Fitting a nanobody to a FaeA-like protein

The surface this nanobody covered, on a FaeA-like family protein from Budviciaceae, was mostly helical. It was acidic at one end and more hydrophobic at the other, where a strand and a loop lay alongside. All structures and binding effects described here were computed, and none was measured in an experiment.

Target sequence: MINNNKTGEKVTKGAMITEEILDTLIEQCAARYAMVKEKVSLSGDISDETLRLIGPTTNDIAEICVINVYQARYYLLKLMEEGRVLKTGVKKGYPLHWWLIGAEK

Starting nanobody, numbered sequentially rather than by an antibody scheme: QWQLVESGGGLVQAGGSLRLSCTASGFTFRIPLMGWYRQTAGNEREWVAFISRRGRTIYADSVKGRFTISRDNAKNTVYLQMNSLKPEDTAVYYCATYVIRNILDPSWGQGTPVTVSS

The two are predicted to dock like this:
Amino acid sequence: MINNNKTGEKVTKGAMITEEILDTLIEQCAARYAMVKEKVSLSGDISDETLRLIGPTTNDIAEICVINVYQARYYLLKLMEEGRVLKTGVKKGYPLHWWLIGAEK
Amino acid sequence: QWQLVESGGGLVQAGGSLRLSCTASGFTFRIPLMGWYRQTAGNEREWVAFISRRGRTIYADSVKGRFTISRDNAKNTVYLQMNSLKPEDTAVYYCATYVIRNILDPSWGQGTPVTVSS
Repeated sequence: MINNNKTGEKVTKGAMITEEILDTLIEQCAARYAMVKEKVSLSGDISDETLRLIGPTTNDIAEICVINVYQARYYLLKLMEEGRVLKTGVKKGYPLHWWLIGAEK
Repeated sequence: QWQLVESGGGLVQAGGSLRLSCTASGFTFRIPLMGWYRQTAGNEREWVAFISRRGRTIYADSVKGRFTISRDNAKNTVYLQMNSLKPEDTAVYYCATYVIRNILDPSWGQGTPVTVSS
């Protein structure tokens, strides 16, 4: 069981995982776009169909970041709530795919 | 604000080698992804290779086994070692950096020309 007596350490660890996920999303989205841009139109909003074709899955992100899938899902959902990523809608038997929304910083 | 400076281009005979480098300056934080594109006259820029901050690499099929991308995070510098060069590799080579704000429209350098003669 995770003990809350390490609040500062948890925030720091969570920030590191979030940074790793964001770096991985930049890598994966840029690479996947570069490899398929001639074959897929990305003007306007990305549809679920397109995102399932080109977007990394939660498992892809977990493997690259070397974290378990539950951690990846948790942080990806938080990023989505912050408006930083898109995900596919829920479809039985299909994994979630993710895409980074460019945010000016 | 940010600057990307490529170097190392030139004229080389087929079968030869060149090493390109690109230094990114003016950044206040890390650069998650760096890479190389190339462009011939009248065509769109073609992706060549990417490397992540942790060293994960990916290459276009046309250069696999001949080109090697590497980076030095302390210097914010990316390298492209090009071996077994072919006349088809003749192009202007562009460094690209990706940050979260512009993943579909990276920051570009000015380009370094590479000519591979027969």

At the start, the binder's R30 in CDR1 and R53, R54 and R56 in CDR2 paired with the target's acidic E19, E20, D23 and E27. CDR3 lay against target residues including I26, C29 and Y33. Each design was built from and compared with the best so far, called the working design, and its changes were kept only if it ranked higher.

The first design combined R54K and L104Y, and it was predicted to bind more tightly than the start. Lysine kept the salt bridge to target E20 but gave up a hydrogen bond to the backbone of target I64. Tyrosine retained leucine's contact with target Y33, reached target A103 and hydrogen-bonded to target W99. That added reach may have helped, though the changes were not separated here. Both entered the working design.

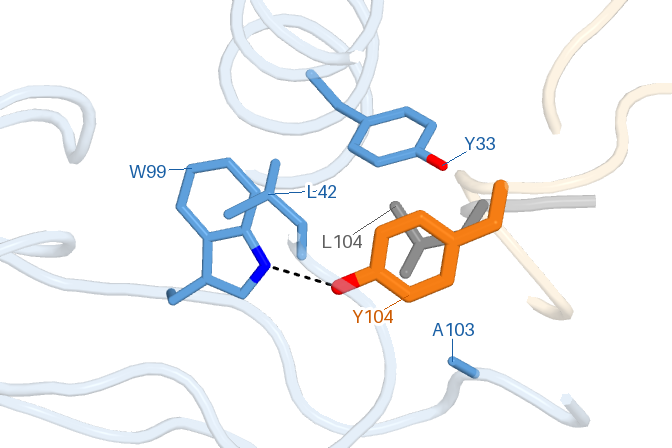
L104Y, with the old side chain in gray, the new one in orange, and target Y33, L42, W99 and A103 in blue. Here and below, any dashes link polar atoms that lie close in one sampled model; only those that persist from model to model count as bonds in the text.

With L33Y in CDR1, much of the predicted affinity was lost. Leucine had rested against target E27, and the variant could not be placed reliably on the target. A large ring may simply not have fitted so close to the helix.

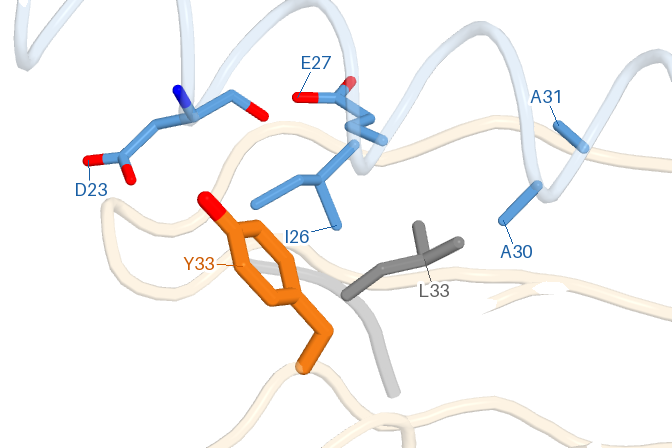
L33Y beside target I26, E27, A30 and A31.

Next came I100A and Y104F in CDR3, and predicted affinity held about level. Alanine only grazed the target, whereas isoleucine had packed against its L22 and I26. Phenylalanine lost the hydrogen bond to target W99 but lay against both that residue and target Y33. Neither the isoleucine nor the hydroxyl seemed essential, and the working design stayed as it was.

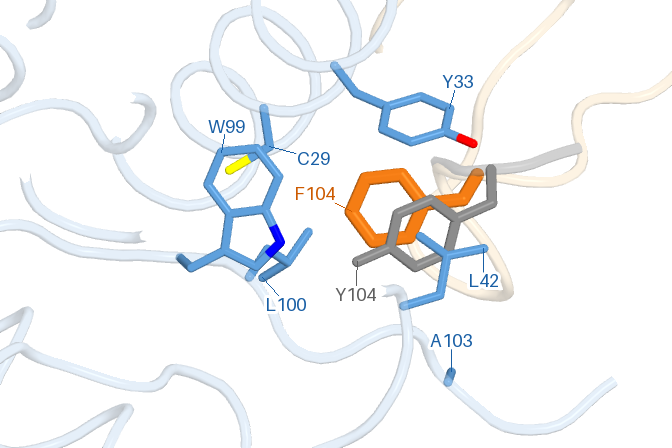
Y104F among target C29, Y33, W99 and L100.

Pairing N102Q with I103S reduced modelled binding. Neither new CDR3 residue held a steady contact. Asparagine had only brushed target A103, while isoleucine had sat against target I26 and C29, so the missing hydrophobic packing was the likelier cause.

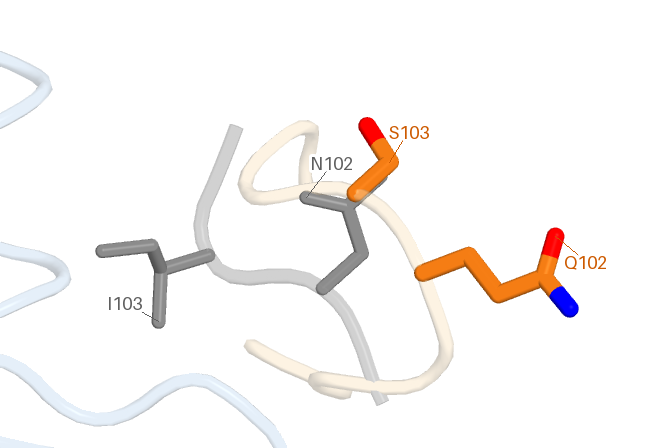
I103S and N102Q, with the old binder laid onto the new pose.

The design carrying R56F was predicted to be a looser binder than the working design. Arginine had formed a salt bridge with target E27 and leaned on target I64. Phenylalanine did neither and merely skimmed target Q28, suggesting that an uncharged ring had little to offer this acidic spot.

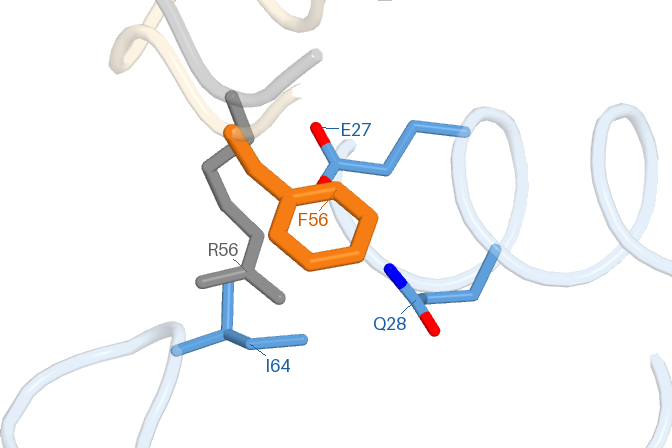
R56F beside target E27, Q28 and I64.

As a result of I103N, expected affinity fell sharply. No trustworthy pose emerged, so the new contacts could not be read. As with serine, a polar side chain had replaced one that covered target I26 and C29, which pointed to a need for a hydrophobic residue here.

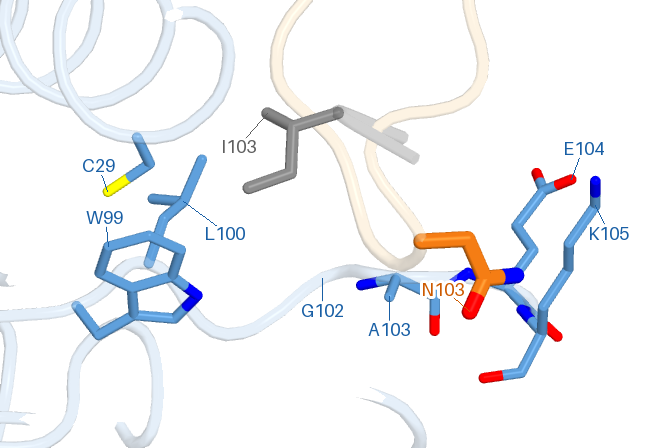
I103N laid onto the earlier pose, near target C29, W99 and L100.

Then came R56S with D105L, and computed affinity was roughly maintained. Serine lost the bridge to target E27, and binder position 105 made no lasting contact before or after. Meanwhile, binder L33 reached target A31 and binder K54 hydrogen-bonded to the backbone of target I64. Those gains had also accompanied R56F, so the contacts did not explain why this design fared better. Neither change was kept.

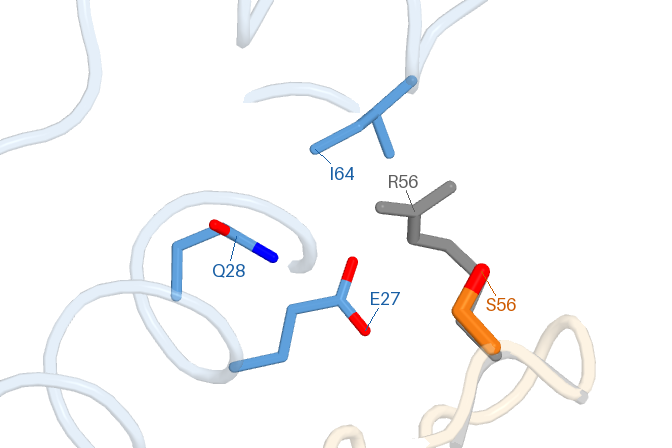
R56S beside target E27, Q28 and I64.

Together, F50Y and R56I in CDR2 greatly reduced predicted binding. The complex could not be modelled with confidence. Phenylalanine had covered target A30, A31 and A34, a nonpolar patch with little to offer a hydroxyl, and isoleucine could not replace arginine's charge at target E27. Either change, or both, could have been responsible.

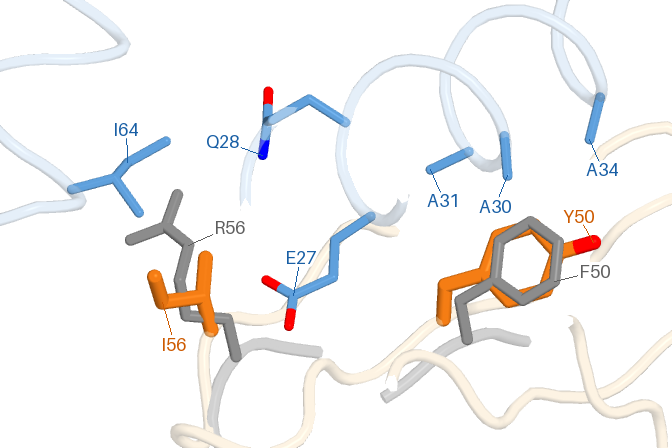
F50Y and R56I with target E27, A30, A31, A34 and I64.

Another design carried Y98L and R101H in CDR3, and it was modelled as a weaker binder. Leucine hardly reached target A30, where tyrosine had packed, and binder I100 came away from target L22. Histidine sat more firmly on target A103 than arginine had, and binder Y104 added contacts, but these apparently did not make up for the losses.

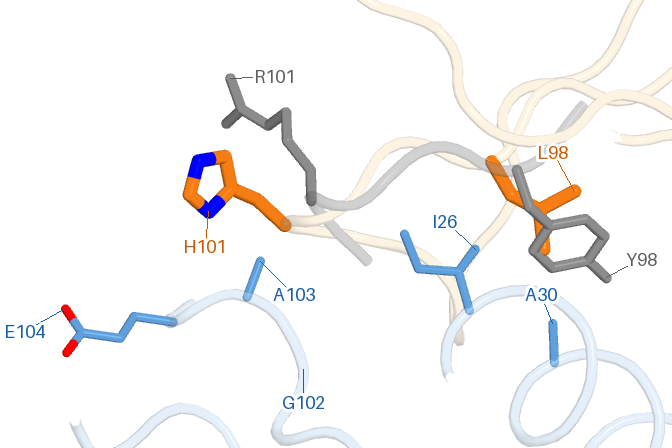
R101H and Y98L with target I26, A30, A103 and E104.

With L33I and Y104F, predicted affinity declined. Isoleucine kept the contact with target E27 and added target I26, while phenylalanine again lost the hydrogen bond to target W99. Because Y104F had been tolerated in another pairing, isoleucine's branching near the backbone was a plausible culprit, though its contacts showed no obvious fault.

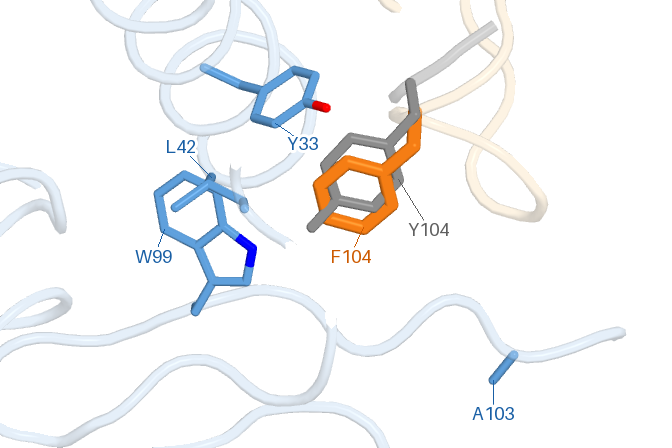
Y104F with target Y33, L42, W99 and A103.

R56H and N102D followed, and computed affinity worsened. The shorter, mostly neutral histidine only brushed target E27 and I64, leaving no salt bridge. Aspartate made no steady contact, but it added negative charge to a binder facing an acidic surface. Both may have weakened the electrostatic attraction.

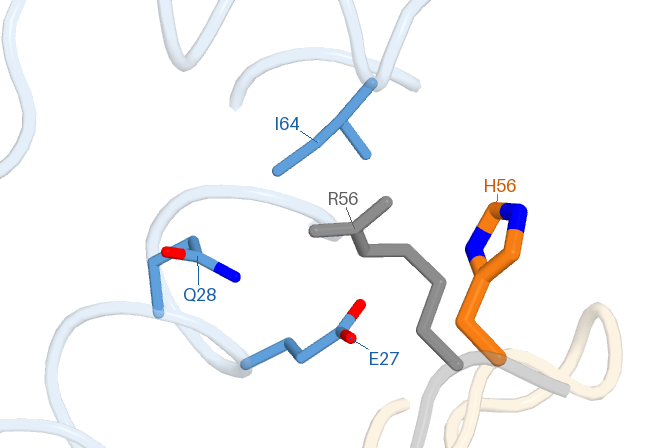
R56H beside target E27, Q28 and I64.

What L33H and K54D did was cut predicted binding severely. There was no reliable pose to inspect. Histidine put a polar ring where leucine had fitted against target E27, and aspartate reversed the charge that had paired with target E20. Poor fit and repulsion were both reasonable explanations.

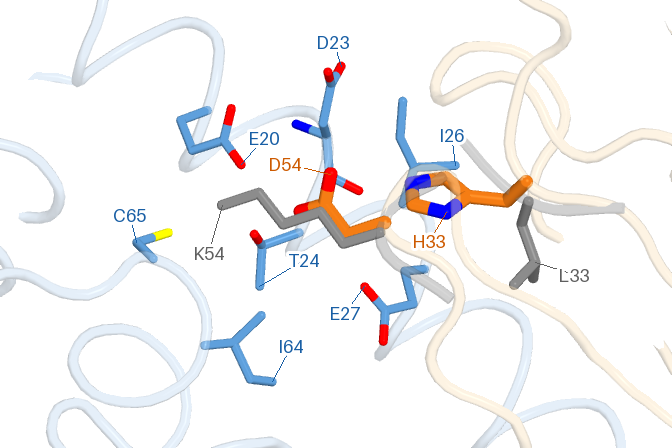
L33H and K54D laid onto the earlier pose, near target E20, D23, E27 and I64.

The design with R101Y and N102P was expected to bind more loosely than the working design. Tyrosine settled on the target's A103, E104 and K105, in a loop that arginine had only skimmed, while proline found no stable partner. However, binder I100 lost target L22, and binder Y104 lost its hydrogen bond to target W99. The pair may have shifted CDR3 unfavorably.

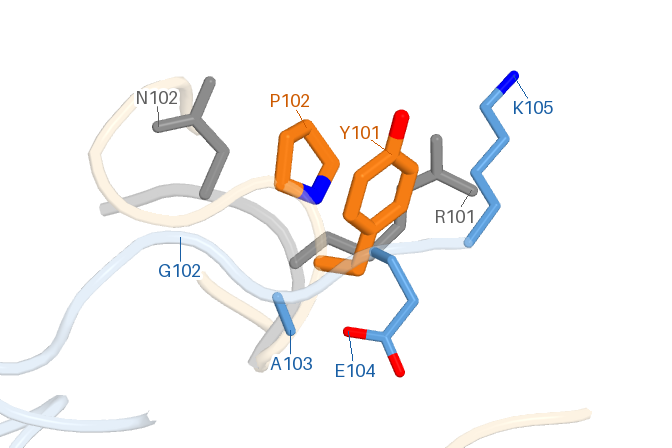
R101Y and N102P beside target G102, A103, E104 and K105.

With N102K and D105E, predicted affinity was neither clearly gained nor lost. Asparagine's faint touch on target A103 disappeared, and neither new side chain engaged the target steadily. Both positions seemed peripheral, and the working design was unchanged.

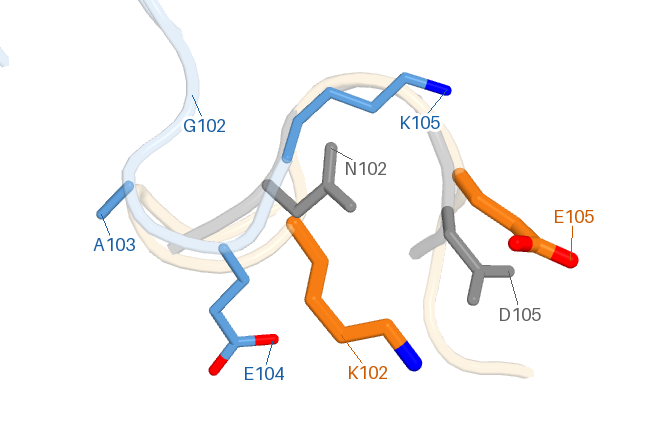
N102K and D105E with target G102, A103, E104 and K105.

Next was I103V, and predicted affinity improved. Valine kept target I26 and traded target C29 for A30 and L100. Binder Y104 took up target C29, and binder L33 gained target A30 and A31, although the binder gave up some packing on target A34 and L22. A smaller residue that was still hydrophobic may have let its neighbors settle closer to the helix. I103V joined the working design.

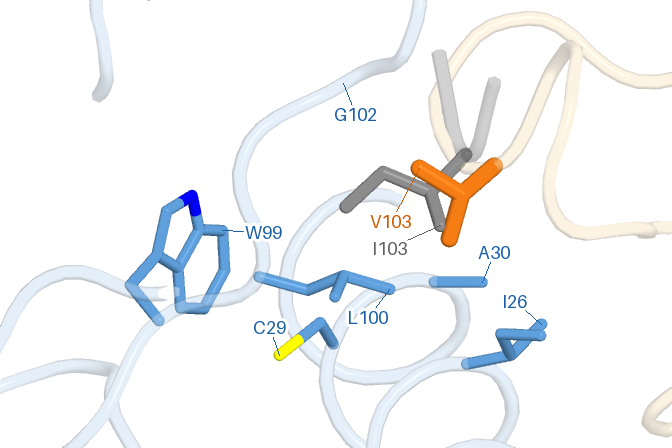
I103V among target I26, C29, A30 and L100.

Combining L33D with V99L greatly weakened modelled binding, and the nanobody adopted a different pose. Leucine's packing on target E27, A30 and A31 gave way to a salt bridge between aspartate and target R32, with the like-charged target D60 close by. Binder position 99 lost its faint contact with target I26. Placing a charge at a closely packed site was the likelier problem.

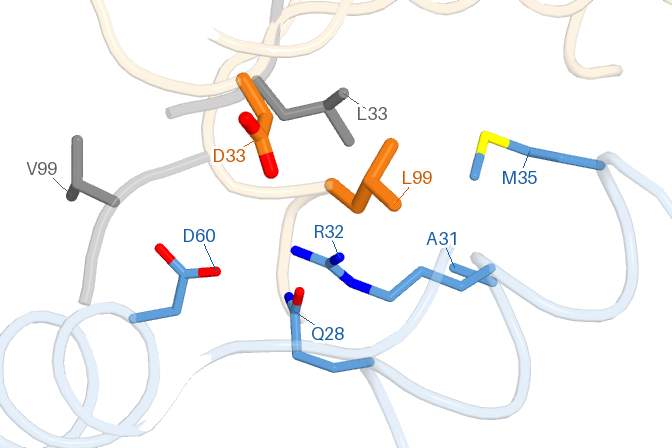
L33D and V99L, with the old binder laid onto the new pose, near target A31, R32 and D60.

Y104L restored the starting residue, and the result was predicted to be a far looser binder. By now tyrosine lay among target C29, Y33, L42, W99, L100 and G102, hydrogen-bonding to W99 and the L100 backbone. Leucine retained only target Y33 and L42, and binder L33 and V103 also lost some contacts. This single change suggested that the ring tied the target's helix and strand into one binding site.

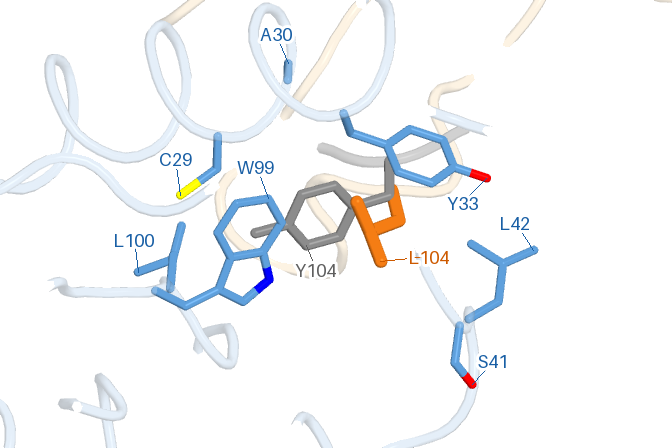
Y104L among target C29, Y33, L42, W99 and L100.

As a result of R30K and R56M, computed affinity dropped steeply. Lysine still bridged to target E19 and D23, while methionine kept target I64 but lost the bridge to target E27. The design with R56S had tolerated that loss, so the contacts alone did not account for so large a drop.

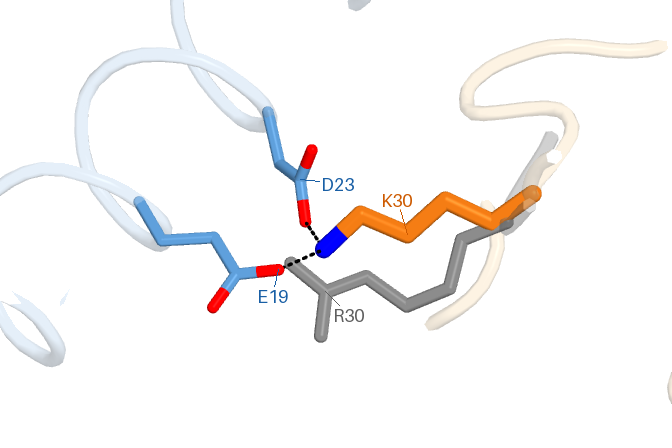
R30K beside target E19 and D23.

Then came V99T and I100W in CDR3, and predicted affinity rose. Threonine grazed target I26 just as valine had. Tryptophan also only grazed it, whereas isoleucine had packed against target I26 and L100. Binder K54 gained a hydrogen bond to the backbone of target I64, but the contacts offered no clear reason for the improvement. Both changes were kept.

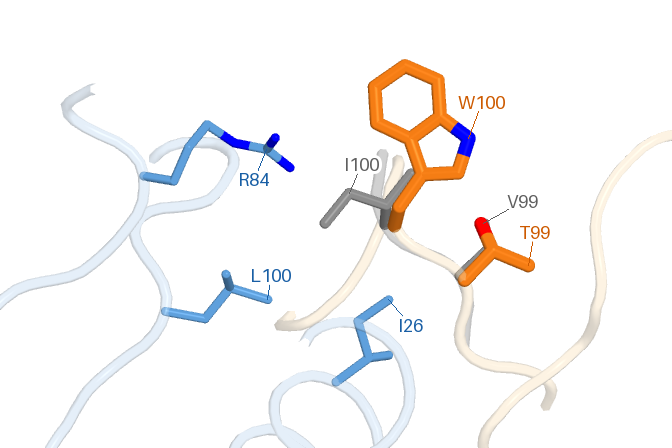
I100W and V99T with target I26, R84 and L100.

That design ranked highest in the series. It carried R54K, V99T, I100W, I103V and L104Y, had a confidently modelled interface, and was predicted to bind far better than the start.

Final sequence: QWQLVESGGGLVQAGGSLRLSCTASGFTFRIPLMGWYRQTAGNEREWVAFISRKGRTIYADSVKGRFTISRDNAKNTVYLQMNSLKPEDTAVYYCATYTWRNVYDPSWGQGTPVTVSS

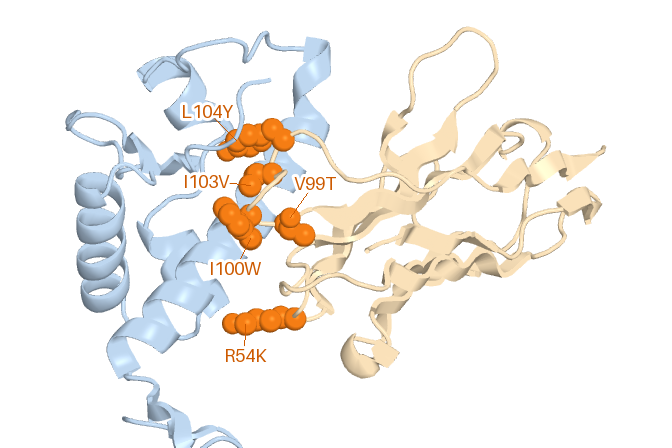
The whole final complex, with the target in pale blue, the binder in pale orange and side chains that differ from the start as orange spheres.

For this target, the predictions favor positive charge over the acidic end of the site and well-fitted hydrophobic residues over the rest. The binder's R30, R53, K54 and R56 meet the target's E19, E20, D23 and E27. Arginine is the safest choice at binder position 56, where only the design with serine held level. Along the helix, the favored arrangement keeps the binder's P32, L33, F50 and Y98, with its W47 and I58 against target M35.

In CDR3, the predictions favor a small hydrophobic residue at 103, best of all valine, and an aromatic ring at 104, where tyrosine can also hydrogen-bond to the target's strand. Binder positions 100 and 105 appear more permissive. The things to avoid are rings or negative charge at binder position 33, polar residues at 103, leucine at 104 and, probably, acidic side chains facing the target's own acids.